Q: What chemical problem does this site pose for a nanobody?

A: The target, UPF0102 protein FJZ97_07270 from Chloroflexota, presents helix, strand and loop together, with nonpolar side chains among charged ones. A binder has to cover greasy surface without stranding polar groups away from water. All structures and outcomes here come from a structural model, so they are plausible but untested predictions.

Q: The target sequence is: MSPPSLGAWGEARAREHLLAQGYTLLASNWRCREGELDLVAEIEGTLVFVEVKTRRSTAYGRPEEAISARKARHLVQAALSYLEASQVADRDWRVDVIAITAARGPRLVQLEHFVDALHGERA

The starting nanobody is: QVQLQESGGGLVQAGGSLRLSCAASGNLSGFFGLGWYRQAPGKEREFVAGIVLGIPQYADSVKGRFTISRDNAKNTVYLQMNSLKPEDTAVYYCAAEDVSNDDPYWGQGTQVTVSS

Folding the sequences together gives this model.
């Protein structure tokens, strides 16, 4: 049995974080024609679409890679498709980003939760 | 139906600083990015800096000299331009990225002129 990919490992860490912070998890890896949603969660009546970015730590570290405009467009399109498919189009919603840095093993080095990333807010 | 209001352009000596502002308003339900492009005479419009999903991005030519930031309450992005060079002379355009439109929504542009 192969070990999970770094991405799958990172998603597991993100799920643990969200649960510990009081979120309810609604879906993972939800797909539509326009894209994919890593995690869909809810807190206090707000739907939260979470993009999980996992990277490896190096001896010297690396800057956080930018999210391309094309990736961001597809993420927002997938979120809107989820709202329509789930008949909750009028519900409050936002997009969060969780950035995870892993060392060998893998081992969690850092988790940063950027709340409401569409509007540039940082947690 | 996104409206963009730009301000802050002008004439400045090399080595100086300017701060540009761009406020976005209207229907922002599909909005995912706000930023700046520039166009010098006879050249194509090029990316300068932007915020996409809360993450700042910079063209290589301006890294370390320009800083982009956002006022969450006002849907306003700012471009702090330091250590300006004559080659930074251009019309600077605010651009808004929204899923309702394949192309960015563009502001009217503001002239930045850097004299030697």
């Amino acid at each position: 049995m192969s070990p999970p990919s770094l991405g799958a490992w990172g998603e597991a860490r993100a799920r643990e974080h969200l649960l510990a912070q009081g979120y309810t998890l609604l879906a993972s890896n939800w797909r539509c024609r326009e894209g994919e949603l890593d995690l869909v969660a809810e807190i206090e009546g707000t739907l939260v679409f979470v993009e999980v970015k996992t990277r490896r730590s190096t001896a010297y570290g690396r800057p956080e890679e930018a999210i391309s405009a094309r990736k961001a467009r597809h993420l927002v399109q997938a979120a809107l498709s989820y709202l329509e498919a789930s008949q909750v189009a009028d519900r409050d919603w936002r997009v969060d980003v969780i950035a995870i840095t892993a060392a060998r093993g893998p081992r969690l080095v850092q988790l940063e939760h950027f709340v409401d990333a569409l509007h540039g807010e940082r947690a | 139906q996104v409206q963009l209001q730009e301000s802050g352009g002008g004439l400045v000596q090399a080595g100086g600083s300017l701060r540009l502002s761009c406020a976005a308003s209207g229907n922002l339900s599909g909005f995912f990015g706000l930023g700046w492009y520039r166009q010098a005479p006879g050249k194509e419009r090029e990316f300068v800096a932007g915020i996409v999903l809360g993450i700042p991005q910079y063209a290589d030519s301006v890294k370390g000299r320009f800083t982009i930031s956002r006022d969450n309450a006002k849907n306003t992005v700012y471009l702090q331009m330091n250590s300006l060079k004559p080659e930074d002379t251009a019309v600077y355009y605010c651009a808004a990225e929204d899923v309702s439109n394949d192309d960015p929504y563009w502001g009217q542009g503001t002239q930045v002129t850097v004299s030697s």

Numbering runs sequentially along each chain, without an antibody scheme. How do they meet?

A: The binder's CDR1 residue F32 lies against target A69, A72 and R73. In CDR2, L53 covers target I67, A72, A117 and L118. The CDR3 backbone hydrogen-bonds to target R73, while framework R70 bonds to the backbone of target L118 and H119.

Q: Taking this as the working design, what does L28T+L34M do to the binder?

A: It is predicted to impair binding. Neither CDR1 leucine holds a steady target contact, and the variant has no reliable pose, so contacts cannot explain the loss.

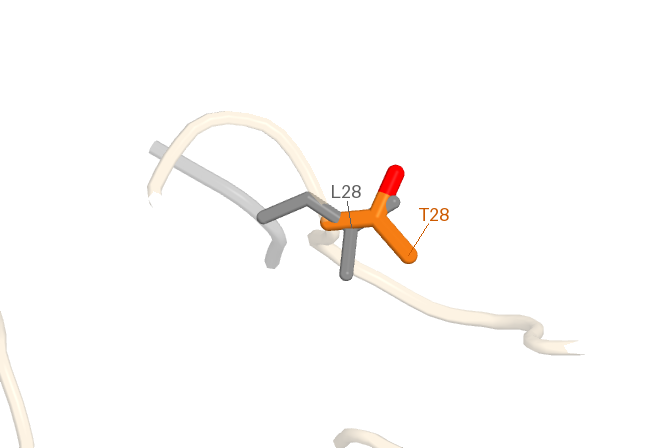
L28T overlaid on the earlier pose, with no target residue near enough to draw; close-ups show old side chains gray, new ones orange and target residues blue. The close-ups each come from a single predicted structure, whose polar contacts are dashed; a bond that most other predictions lack is treated as absent in the text.

Q: What about G54K+Q57I in CDR2?

A: The predicted effect is strongly negative. G54 shares a backbone hydrogen bond with target A117, and Q57 touches target A66 and bonds to the I67 backbone. Lysine may crowd the first site, and isoleucine's side chain cannot hydrogen-bond, but the variant's placement is uncertain.

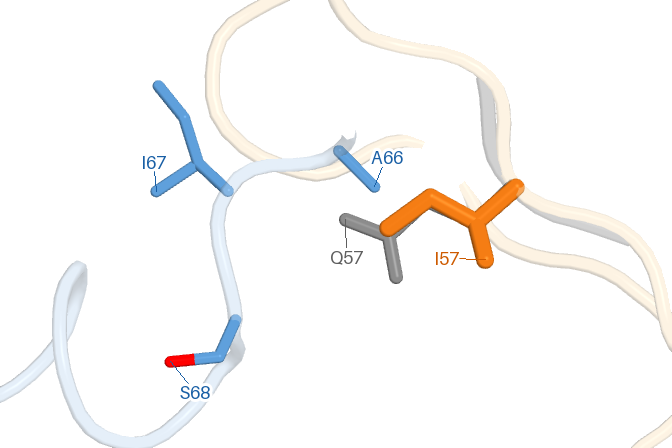
Q57I overlaid on the earlier pose beside target A66, I67 and S68.

Q: And L53W+G54Q?

A: This pair is predicted to impair binding, with no dependable pose. Both changes add bulk where the binder already meets target A117, perhaps more than fits.

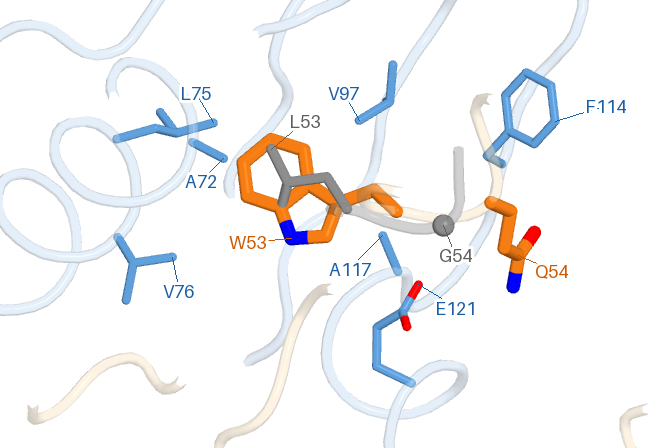
L53W+G54Q with target A72, L75, V97, F114 and A117.

Q: How does L53F+D98T fare?

A: The predicted effect is negative, and the docking is unsettled. A flat ring may suit the nonpolar patch around target I67 less well than leucine. Alternatively, threonine could reshape CDR3, where D98's backbone bonds to target R73.

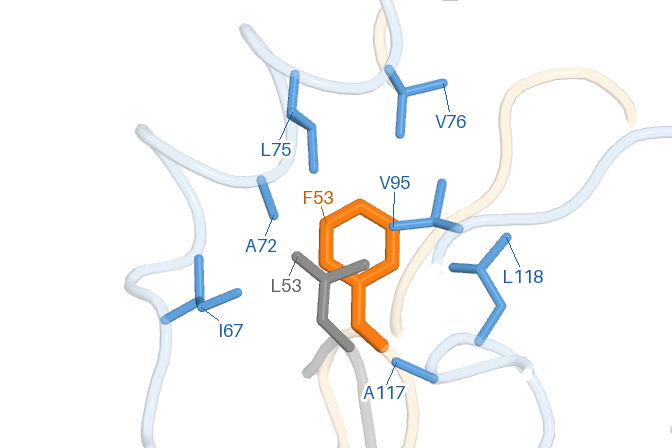
L53F among target I67, A72, L75, A117 and L118.

Q: What happens with F32I+D98N?

A: These changes are predicted to impair binding. The binder gives up both the ring lying on target A69, A72 and R73 and a negative charge near that arginine. Either could matter, and no clear pose emerges.

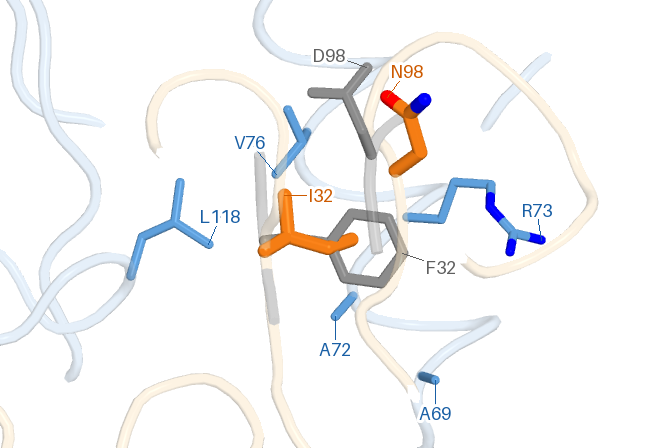
F32I+D98N near target A69, A72, R73 and V76.

Q: What does L53Y+V99Q do?

A: It is predicted to impair binding severely, leaving the pose in doubt. V99 in CDR3 rests on target R73, V76 and Q77. Both changes bring polar groups to places held by hydrocarbon, which may be costly to bury.

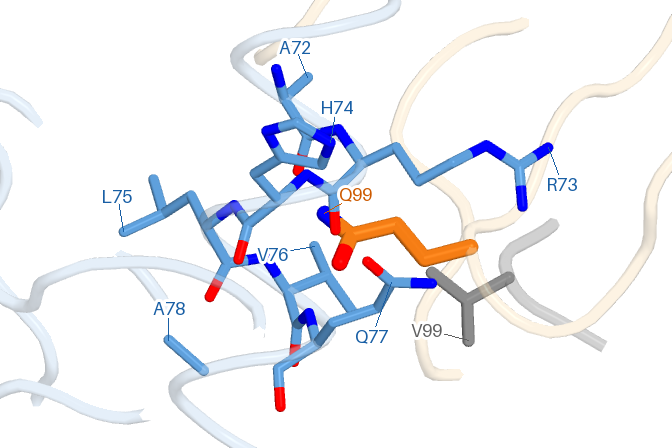
V99Q overlaid on the earlier pose near target R73, V76 and Q77.

Q: And G30S+F32L in CDR1?

A: The predicted effect is negative, without a trustworthy pose. G30 only grazes target V76, though serine may restrict the loop. Leucine stays nonpolar but lacks the broad face that F32 lays on the target helix.

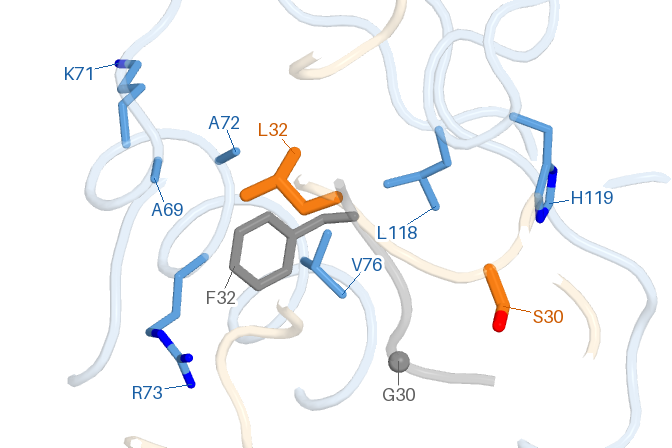
G30S+F32L overlaid on the earlier pose near target A69, A72, R73 and V76.

Q: How about L53A+E97Q?

A: The predicted effect is large and negative, and the binder finds no convincing position. Alanine probably leaves a gap over target I67 and A72. E97 in CDR3 only brushes target R73, but losing its charge could contribute.

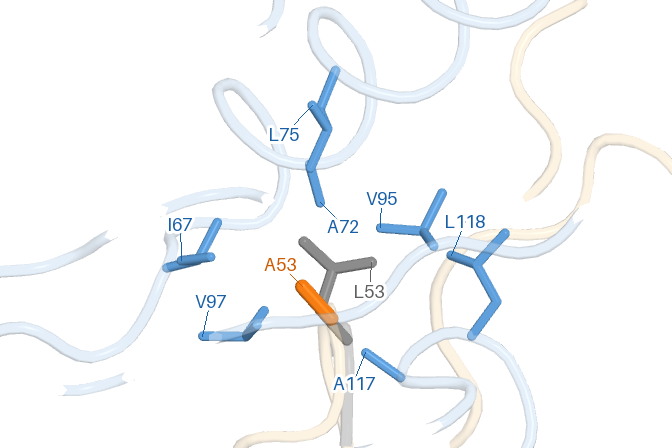
L53A with target I67, A72, L75, A117 and L118.

Q: What comes of E97D+N101K?

A: It is predicted to impair binding. N101's backbone bonds to target R73, so lysine might place a repelling charge nearby, while aspartate shortens position 97. With the pose unresolved, the cause is open.

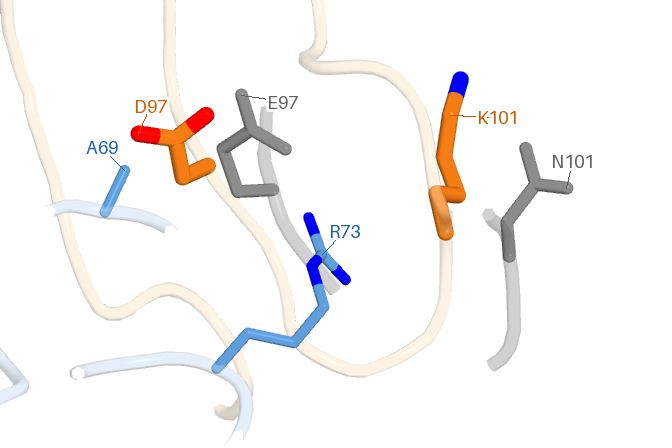
E97D+N101K near target A69 and R73.

Q: And Q57E+E97M?

A: Predicted binding is essentially unchanged. E57 loses glutamine's bond to the target I67 backbone and just skims A66, while M97 grazes target A69 instead of R73. Either the original contacts matter little or the changes offset each other, and the starting sequence remains the working design.

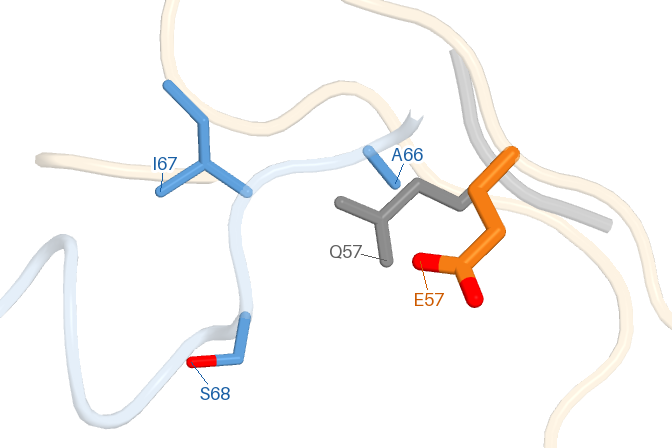
Q57E beside target A66, I67 and S68.

Q: What does L34M+E97L give?

A: It is predicted to improve binding, and both changes enter the working design. The contacts do not show why. M34 makes no steady target contact, and L97 trades a glancing touch on target R73 for one on A69. Binder R70 even loses its bond to target H119, and binder N72 leaves target E121.

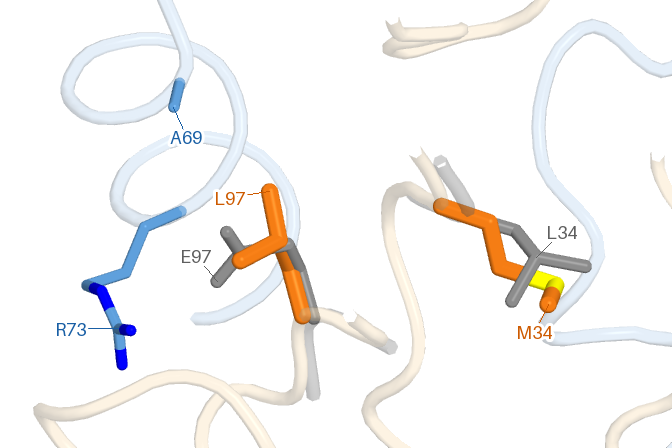
L34M+E97L with target A69 and R73.

Q: On that background, what about F31I+G54A?

A: The predicted effect is positive, and both are kept. F31 hardly reaches target L118, whereas I31 rests on target H119 and forms a backbone-to-backbone hydrogen bond with it. A54 exchanges glycine's bond to target A117 for packing against F114 and A117. Binder M34, V52 and L53 also gain contacts with target H119, I67 and A117, respectively. A methyl may fit at 54 where lysine and glutamine are too long, though neither change is isolated.

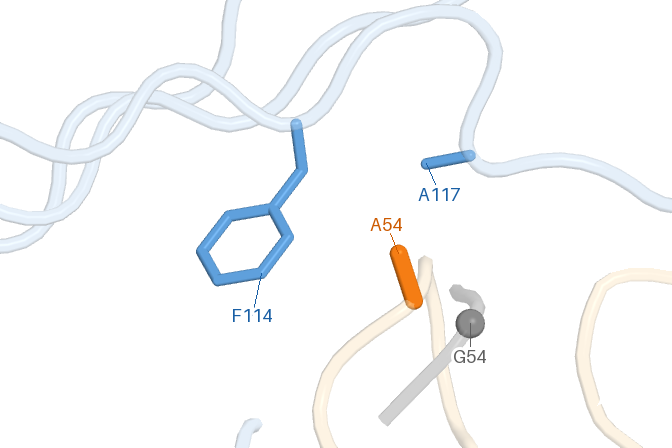
G54A against target F114 and A117.

Q: How does S29Y+G30L turn out?

A: This variant is predicted to improve binding and becomes the working design. S29 makes only faint contact with target R122, and G30 now has no steady partner. Y29 lies against target W93 and R122, while L30 meets target L80 and W93. Covering this extra, largely nonpolar surface is the likely benefit.

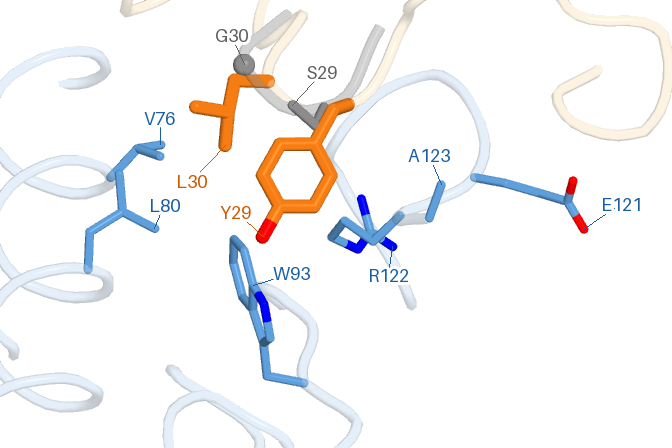
S29Y+G30L with target L80, W93 and R122.

Q: What about I31Q+F32W?

A: The predicted effect is sharply negative. Q31 keeps the contacts with target H119, and W32 adds target V76 to phenylalanine's partners. Binder D102 even gains a salt bridge to target R73, and Q57 a bond to the target I67 backbone. However, binder L28, Y29 and M34 lose their packing on target G120, W93 and H119, respectively. CDR1 may be displaced, though the contacts hardly account for so large a drop.

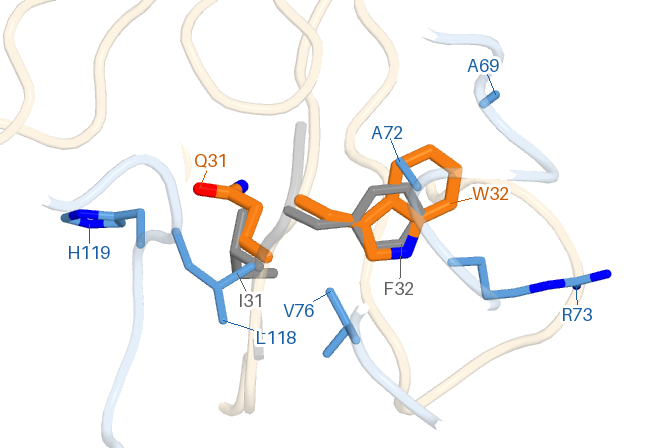
I31Q+F32W near target A72, R73, V76 and H119.

Q: And L28T+G33A?

A: No real change in binding is predicted, so the working design stands. L28's packing on target G120 gives way to light touches from H119 through E121, and A33 grazes target H119 just as glycine does. Both positions seem fairly tolerant here.

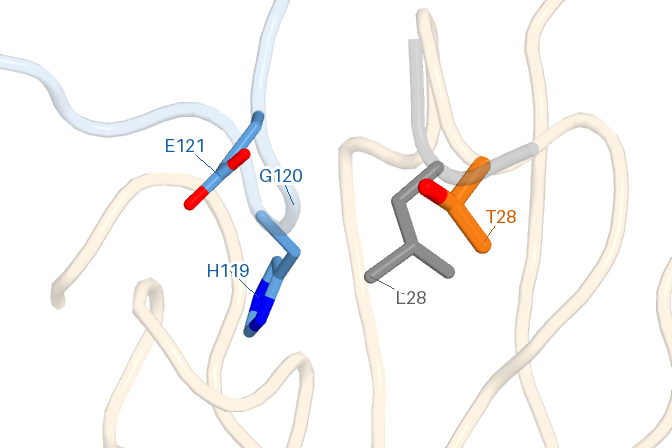
L28T beside target H119, G120 and E121.

Q: What does Y29L+F32E do?

A: It is predicted to impair binding greatly, and no credible pose remains. The rings facing target W93 and A72 both disappear. Glutamate might pair with target R73, but would probably also bury its charge against two alanines.

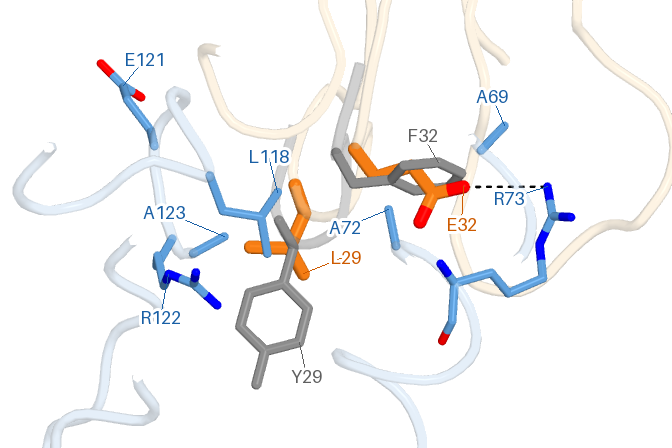
Y29L+F32E with target A69, A72, R73 and R122.

Q: And F32P+D98S?

A: The predicted effect is negative. P32 keeps only target A72, and S98 loses the backbone bond to target R73. CDR1 finds new contacts with target V76, E121 and A123, but Y29 leaves target W93, L28 leaves target G120, and binder R70 loses its bond to target L118. The rearrangement apparently fails to compensate.

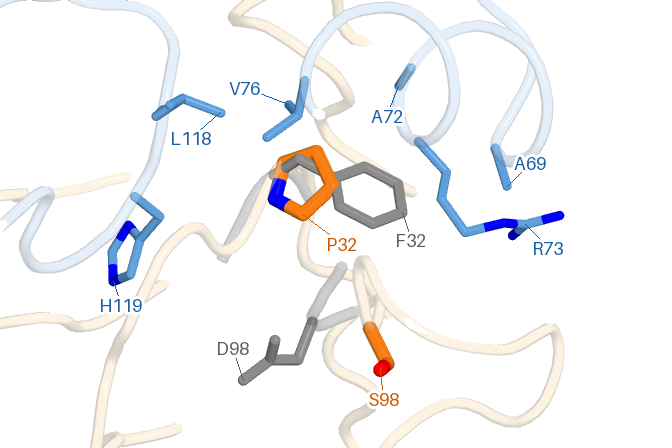
F32P+D98S near target A69, A72 and R73.

Q: Which design comes out best overall?

A: The one carrying S29Y+G30L+F31I+L34M+G54A+E97L, which has a confidently modelled interface and is predicted to bind far better than the start.

Its sequence is: QVQLQESGGGLVQAGGSLRLSCAASGNLYLIFGMGWYRQAPGKEREFVAGIVLAIPQYADSVKGRFTISRDNAKNTVYLQMNSLKPEDTAVYYCAALDVSNDDPYWGQGTQVTVSS

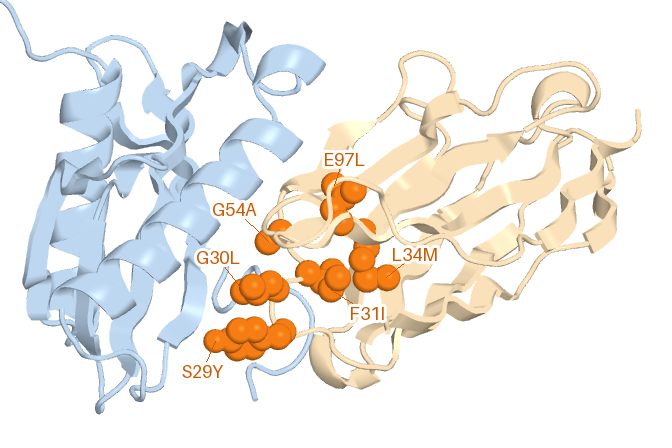
The final complex, with the target pale blue, the binder pale orange and side chains that differ from the start as orange spheres.

Q: What does this target want from a binder?

A: The predictions favor nonpolar side chains of fitting size, bordered by hydrogen bonds involving backbone. In CDR1, that means an aromatic at 29 and leucine at 30 over target W93, isoleucine at 31 and methionine at 34 against target H119, and phenylalanine at 32 on the helix. In CDR2, it means leucine at 53 among target I67, A72, L75 and A117, a small alanine at 54, and isoleucine at 55 against target I67, V97 and F114.

The favored design also keeps the backbone of binder D98, V99 and N101 bonded to target R73, with V99 on target V76 and Q77. Framework R70 and N72 hold the target backbone between D116 and L118.

The predictions argue against replacing binder F32 or L53, putting long side chains at 54, or disturbing the CDR3 residues that hold target R73. Every variant pairs two changes, so these patterns are firmer than any verdict on a single residue.